A binder for this site on a transposase Tn5 dimerisation domain-containing protein from a Bacteriovoracaceae bacterium faced two kinds of chemistry at once. The target's helices displayed aromatic and aliphatic side chains, which tend to avoid water, alongside charged ones, which are costly to remove from it.

Target sequence: MIWPTKKYLHGLTSIYLKHFQRRVVMIYLFSVIAWRIYYVKHLAEAAPDEDSSLSFSEEESLVLKIENKISDDQRITIREALRFVAKMGGFNGRKSDGEPGTVSIWRGLIKLEAKVEMFRYLKEKYQF

The starting point was a minibinder of 63 residues with three helices: MNEQDPEKFEEIFSAFIESGNPEEGIDLFLEELEKNFGPEVADIFKIAFEILFDLLEEEEEEQ

Structure prediction before any mutation:
């Protein structure tokens, strides 16, 4: 799902121009994340076997593959990617376990994005 | 495209975040989400805001 760039820029600009309120900025950011969780869960139910690139960036997919010892040239599905994210957030991932819940996905996404941010920092710092 | 109409979400979200005091508008926002997208969407956002306010409460105790 493509987020409306105009809405994102307008929301952040409006908050900054009026005054910086940490609570309002955090409400905005958490809302963006909440919508993403819904969308990825929906795709995992509707199109679980599609490529993870429909919901995850190349960098996010790379981190998930590294964490799960999957070769870079091997594709992962949306369902697999979501379960890998949830596992980072505390989901056990046994075959008998159902689908991951919102809390484990939330926690996993936070950890995933932190790892992606570190990867971008190292890439830029060491210019590789 | 069906029940995940991005234009409808943007409309509801804009009314919420641009309301002048979005923190006070959370309950109405959750009600509008449930009405237009169902209880699962509303519950995901409710969980997100619960996590957020727990974090903000912890920070206030550290100050």

All structures and effects described here were computed rather than measured, with each effect inferred by comparing predicted interfaces. Each design added one mutation to the running best, which at first was the starting sequence.

## Design 1: position 55

The first mutation was L to I at position 55, in the binder's third helix, where leucine had rested against target F30. Predicted affinity fell, so leucine stayed. The isoleucine only grazed F30. The two residues are isomers, which suggests that branching closer to the backbone left the side chain poorly placed to reach the ring.

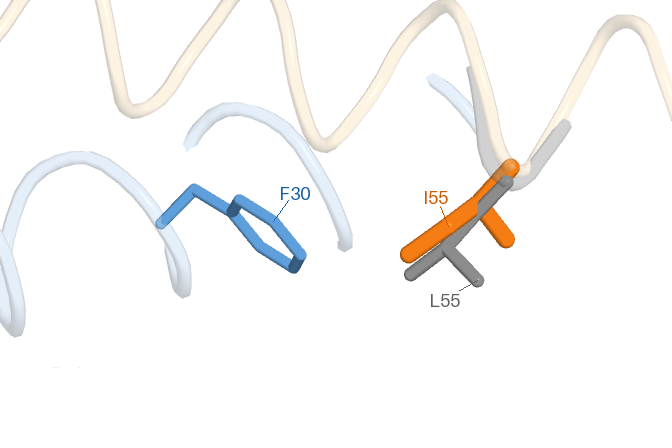
L to I at position 55 beside target F30, with the old side chain gray, the new one orange and target residues blue. Throughout, dashed lines are the polar contacts of just the one model drawn; a bond that most other predictions lack is treated as absent in the text.

## Design 2: position 53

F to Y at position 53 added a hydroxyl to a third-helix ring that had only brushed target R23 and I27. Predicted binding was improved, and this design became the running best. Tyrosine touched the same residues just as lightly, so the contacts did not explain the gain. A more polar ring may have suited the edge of the interface.

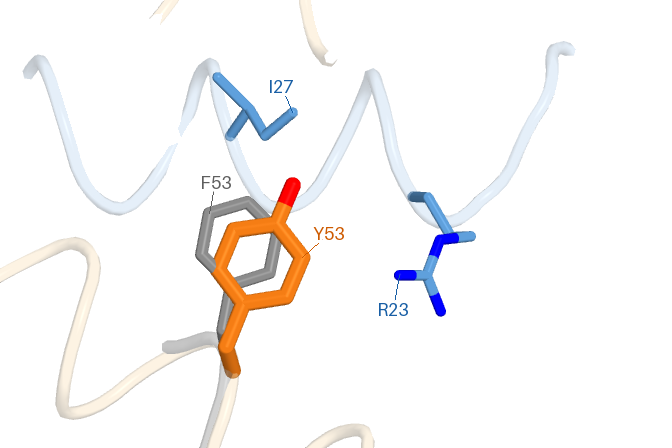
F to Y at position 53, with target R23 and I27.

## Design 3: position 40

Binder E40, early in the third helix, formed a salt bridge with target K41 while lying near the like-charged target E45. The mutation E to Y at position 40 was strongly disfavored by the calculation and was discarded. No reliable bound arrangement emerged, leaving it unclear whether the bulky ring or something else was responsible.

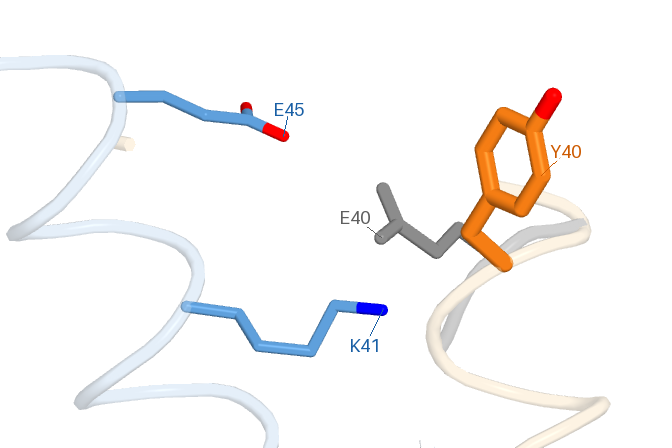
E to Y at position 40, overlaid on the earlier design's pose, with target K41 and E45.

## Design 4: position 9

In the first helix, F to L at position 9 replaced a ring that lay against target Y8 and W35. Predicted affinity fell sharply, and phenylalanine was retained. The variant could not be placed on the target with confidence. Since leucine is also hydrophobic, the size or flat face of the ring probably mattered among these aromatic neighbors.

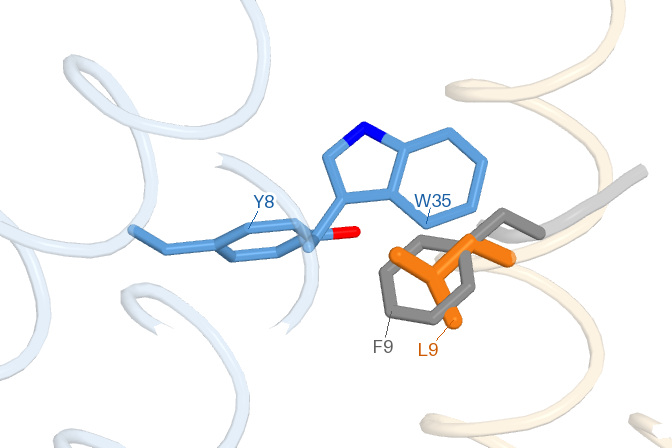
F to L at position 9, superimposed on the earlier pose, with target Y8 and W35.

## Design 5: position 52

L to A at position 52 shortened a third-helix side chain nestled among target M26, I27 and F30. The predicted effect was strongly negative, and the mutation was dropped. The binder's placement became uncertain, plausibly because a lone methyl group could not fill the space between those hydrophobic residues.

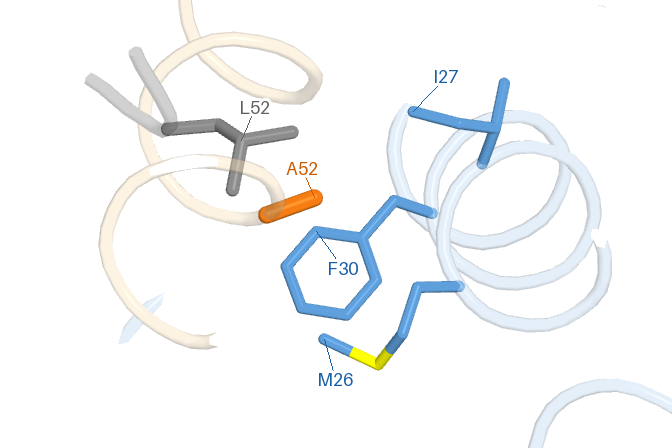
L to A at position 52, with target M26, I27 and F30.

## Design 6: position 59

Near the end of the third helix, E to Y at position 59 replaced the salt-bridge partner of target R22. Predicted binding was essentially unchanged, and the running best kept glutamate. Tyrosine lay against R22 instead, so packing a ring on the arginine may have roughly compensated for the lost charge pair.

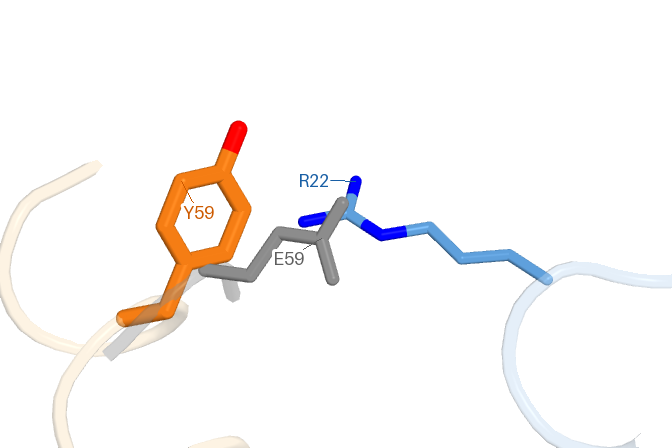
E to Y at position 59, next to target R22.

## Design 7: position 51

Binder I51, in the third helix, contacted the rings of target F30 and W106. With I to H at position 51, predicted affinity was much lower, so isoleucine remained. The calculation found no dependable pose. Histidine is aromatic, but its polar nitrogens need hydrogen-bond partners, which this largely nonpolar patch may not have supplied.

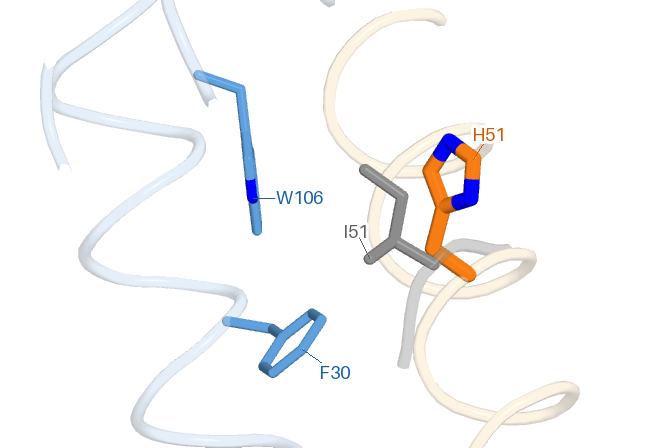
I to H at position 51, with target F30 and W106.

## Design 8: position 23

E to I at position 23 altered a second-helix residue that formed a salt bridge with target R23 and leaned on target I27. The calculation strongly disfavored the mutation, and it was set aside. No trustworthy complex was predicted. Isoleucine could in principle pack against I27, but it offered R23 no opposite charge, a likely cost.

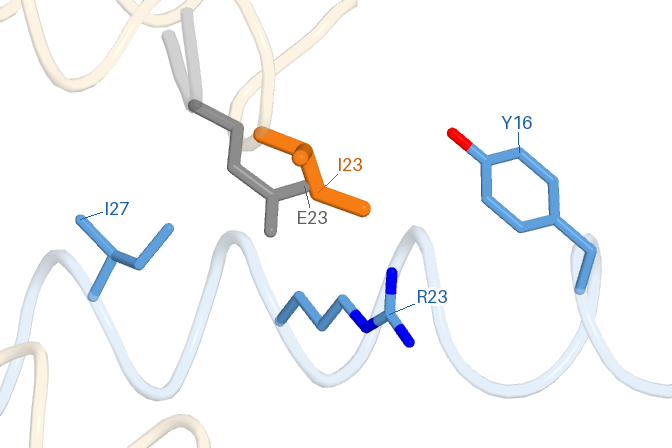
E to I at position 23, with target Y16, R23 and I27.

## Design 9: position 45

The ring of binder F45, in the third helix, covered target S31, A34 and W35. After F to R at position 45, predicted binding was greatly reduced, and phenylalanine stayed. The binding mode was left unresolved. A reasonable inference is that this mostly nonpolar surface was a poor home for a strongly polar group.

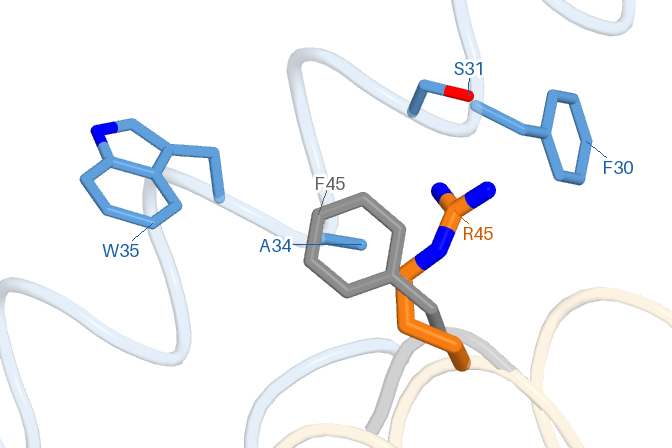
F to R at position 45, laid onto the earlier pose, with target F30, S31, A34 and W35.

## Design 10: position 23

E to Q at position 23 exchanged the acid that contacted target R23 and I27 for an amide. Predicted affinity fell steeply, and glutamate was kept. As with isoleucine, there was no reliable pose to inspect. Glutamine nearly matches glutamate in shape, so the two results together pointed to the negative charge as the important feature.

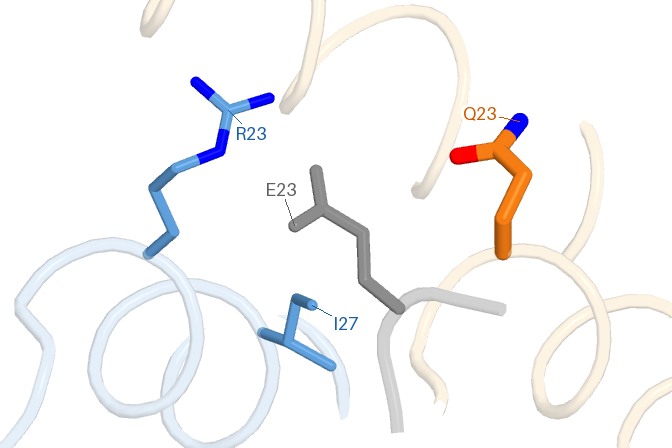
E to Q at position 23, overlaid on the earlier pose, with target R23 and I27.

## Design 11: position 1

M to Q at position 1 changed the binder's N-terminal loop, where methionine packed against target H42 and shared a backbone hydrogen bond with it. The predicted effect was large and negative, so methionine remained. The variant had no well-defined placement. Glutamine has the same backbone atoms, so lost hydrophobic packing was a possible cause, though a tentative one at a chain end.

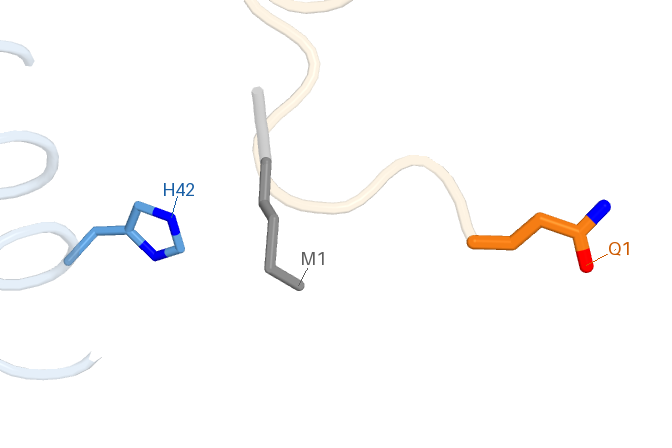
M to Q at position 1, superimposed on the earlier pose, with target H42.

## Design 12: position 48

In the middle of the third helix, A to G at position 48 removed a methyl group that touched target W106. Predicted affinity rose greatly, and glycine joined Y53 in the running best.

G48 itself made only glancing contact with target F30 and W106, but the surrounding interface shifted. Binder I44 gained a backbone hydrogen bond to target W106, binder I47 reached target V103, and binder M1 met target Y39, while binder I51 lost its packing on target F30. Glycine usually destabilizes a helix, but here it may have let the helix settle closer to the tryptophan.

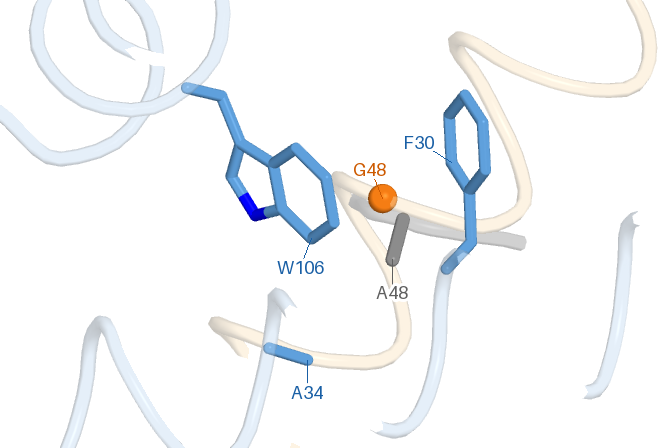
A to G at position 48, with target F30, A34 and W106.

## Design 13: position 45

F to N at position 45 put a small amide in place of the ring covering target S31, A34 and W35. Predicted affinity was far lower, and the mutation was rejected. Asparagine skimmed S31 and A34 and no longer reached W35, while contacts from the binder's first two helices rearranged. Together with the arginine result, this suggested a need for a large nonpolar side chain.

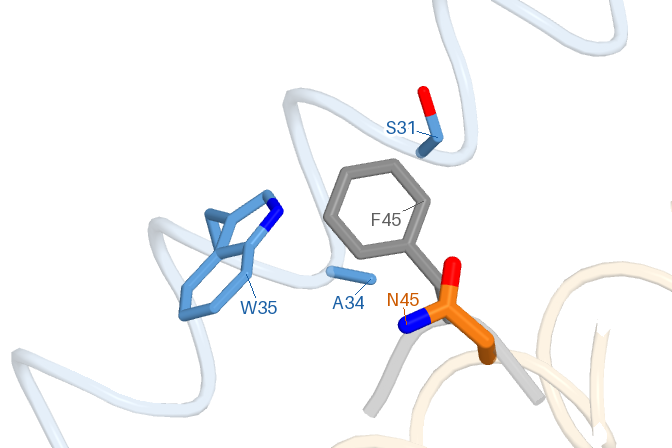
F to N at position 45, with target S31, A34 and W35.

## Design 14: position 47

Binder I47, in the third helix, now packed against target T102, V103 and W106. I to A at position 47 reduced predicted binding and was not carried forward. Alanine scarcely reached those residues, and several contacts shifted elsewhere. The longer branched side chain was probably needed to span the gap to this part of the target.

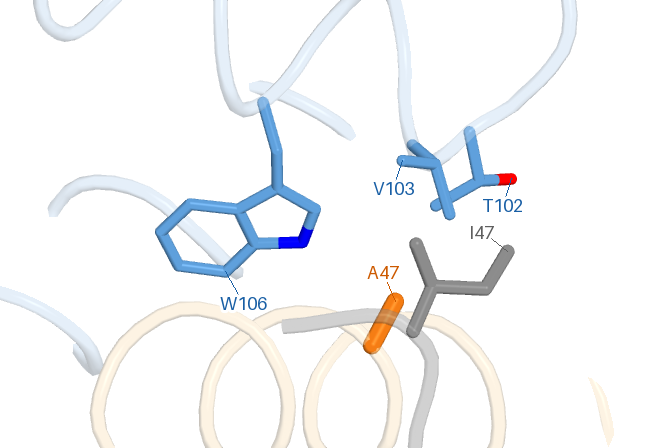
I to A at position 47, with target T102, V103 and W106.

## Design 15: position 40

E to D at position 40 shortened the acid that paired with target K41 near target E45. The predicted effect was about neutral, and glutamate stayed. Aspartate made no persistent target contact. The salt bridge thus seemed dispensable, perhaps because repulsion from E45 had offset it, and its loss alone was unlikely to explain the earlier tyrosine result.

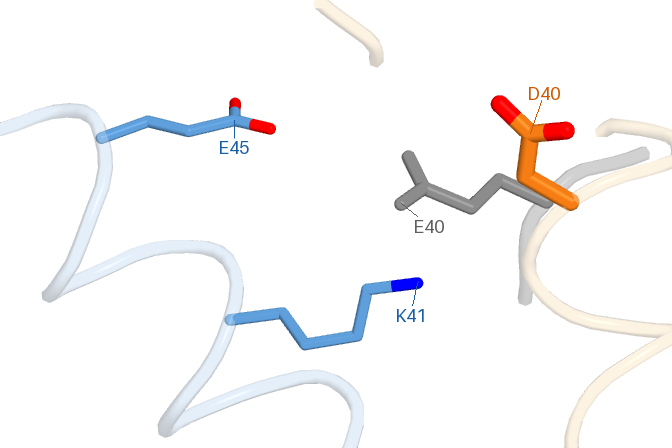
E to D at position 40, with target K41 and E45.

## Design 16: position 10

E to R at position 10 reversed the charge of a first-helix residue that touched target W3 and formed a salt bridge with target K7. Predicted affinity stayed about level, and the running best was retained. Arginine found no lasting partner on the target, suggesting that these peripheral contacts had contributed little.

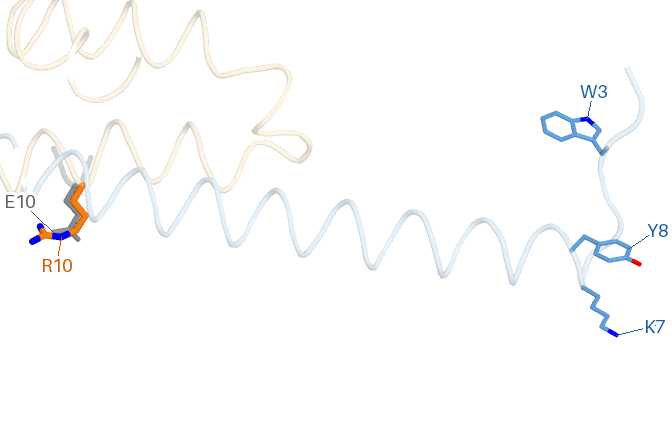
E to R at position 10, with target W3, K7 and Y8.

## Design 17: position 13

F to L at position 13 replaced a first-helix ring that lay against target Y8, Y28 and S31. The mutation was favored by the calculation and entered the running best alongside G48 and Y53. Leucine kept only the Y28 contact, while binder M1 gained packing on target Y38. The smaller side chain may have eased the overall fit, although the contacts alone did not establish why.

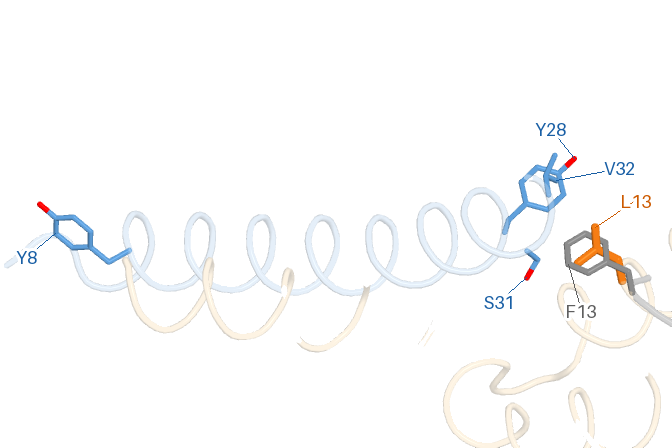
F to L at position 13, with target Y8, Y28, S31 and V32.

## Design 18: position 41

Binder V41, in the third helix, sat against target Y38. With V to K at position 41, predicted affinity fell a long way, so valine was kept. Lysine packed against both W35 and Y38 of the target, but binder M1 lost its packing on target H42. Crowding, or the cost of partly burying a charge, probably outweighed the added contact.

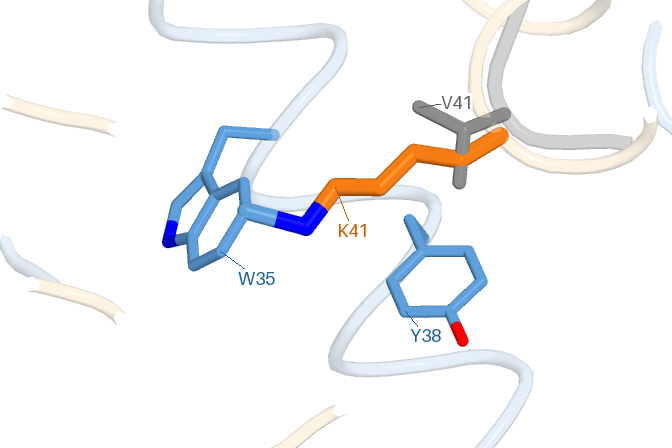
V to K at position 41, with target W35 and Y38.

## Design 19: position 16

F to Q at position 16 changed a first-helix residue that rested on target I27. Predicted binding was greatly reduced, and phenylalanine remained. Glutamine held no stable contact with the target, although binder F9 newly touched target S31. The polar amide was presumably a poor substitute for a ring covering isoleucine.

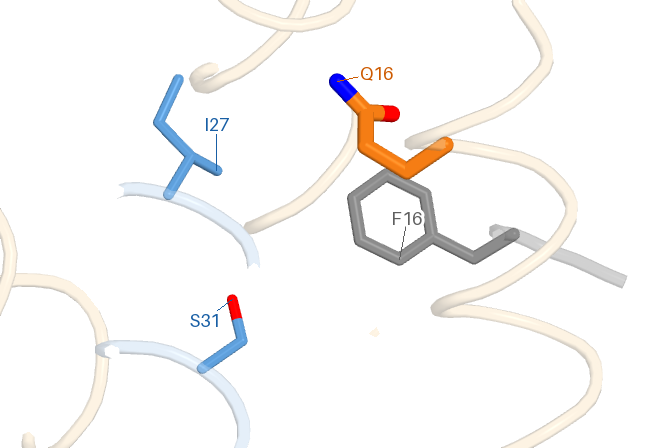
F to Q at position 16, with target I27 and S31.

## What the predictions favored

The best design overall was design 17, which combined F to L at position 13, A to G at position 48 and F to Y at position 53. Its predicted affinity was far higher than that of the starting binder, and its interface was modelled with confidence.

Final sequence: MNEQDPEKFEEILSAFIESGNPEEGIDLFLEELEKNFGPEVADIFKIGFEILYDLLEEEEEEQ

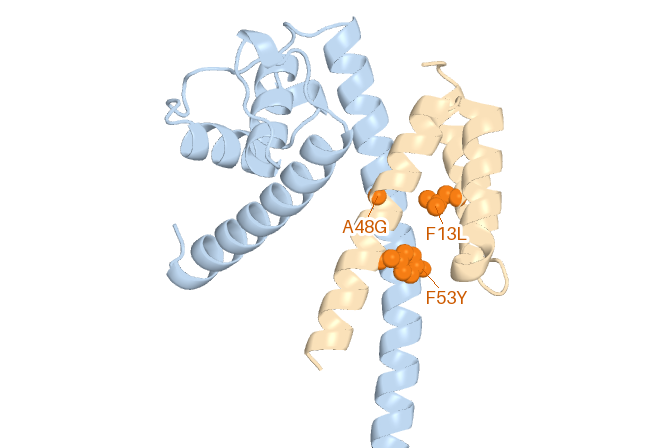
The whole final complex, with the target pale blue, the binder pale orange and the side chains that differ from the start as orange spheres.

The predictions favored a hydrophobic binder face centered on the third helix. Aliphatic V41, I47, I51 and L52 met target residues including Y38, V103, W106 and F30, while aromatic F9 and F45 covered target W35 and binder F16 covered target I27. Methionine was preferred to glutamine at the N-terminus. Fit appeared to count for more than size, since glycine was favored at position 48, opposite target W106, and leucine at position 13, against target Y28. Tyrosine was preferred at position 53 for no evident structural reason.

Among the binder's charges that were tested, the acid at position 23, paired with target R23, mattered most, whereas the salt bridges from positions 10, 40 and 59 could each be lost with little predicted effect. The calculations argued against tyrosine at position 40, smaller side chains at positions 9, 47 and 52, isoleucine at position 55, and polar or charged replacements within the hydrophobic face.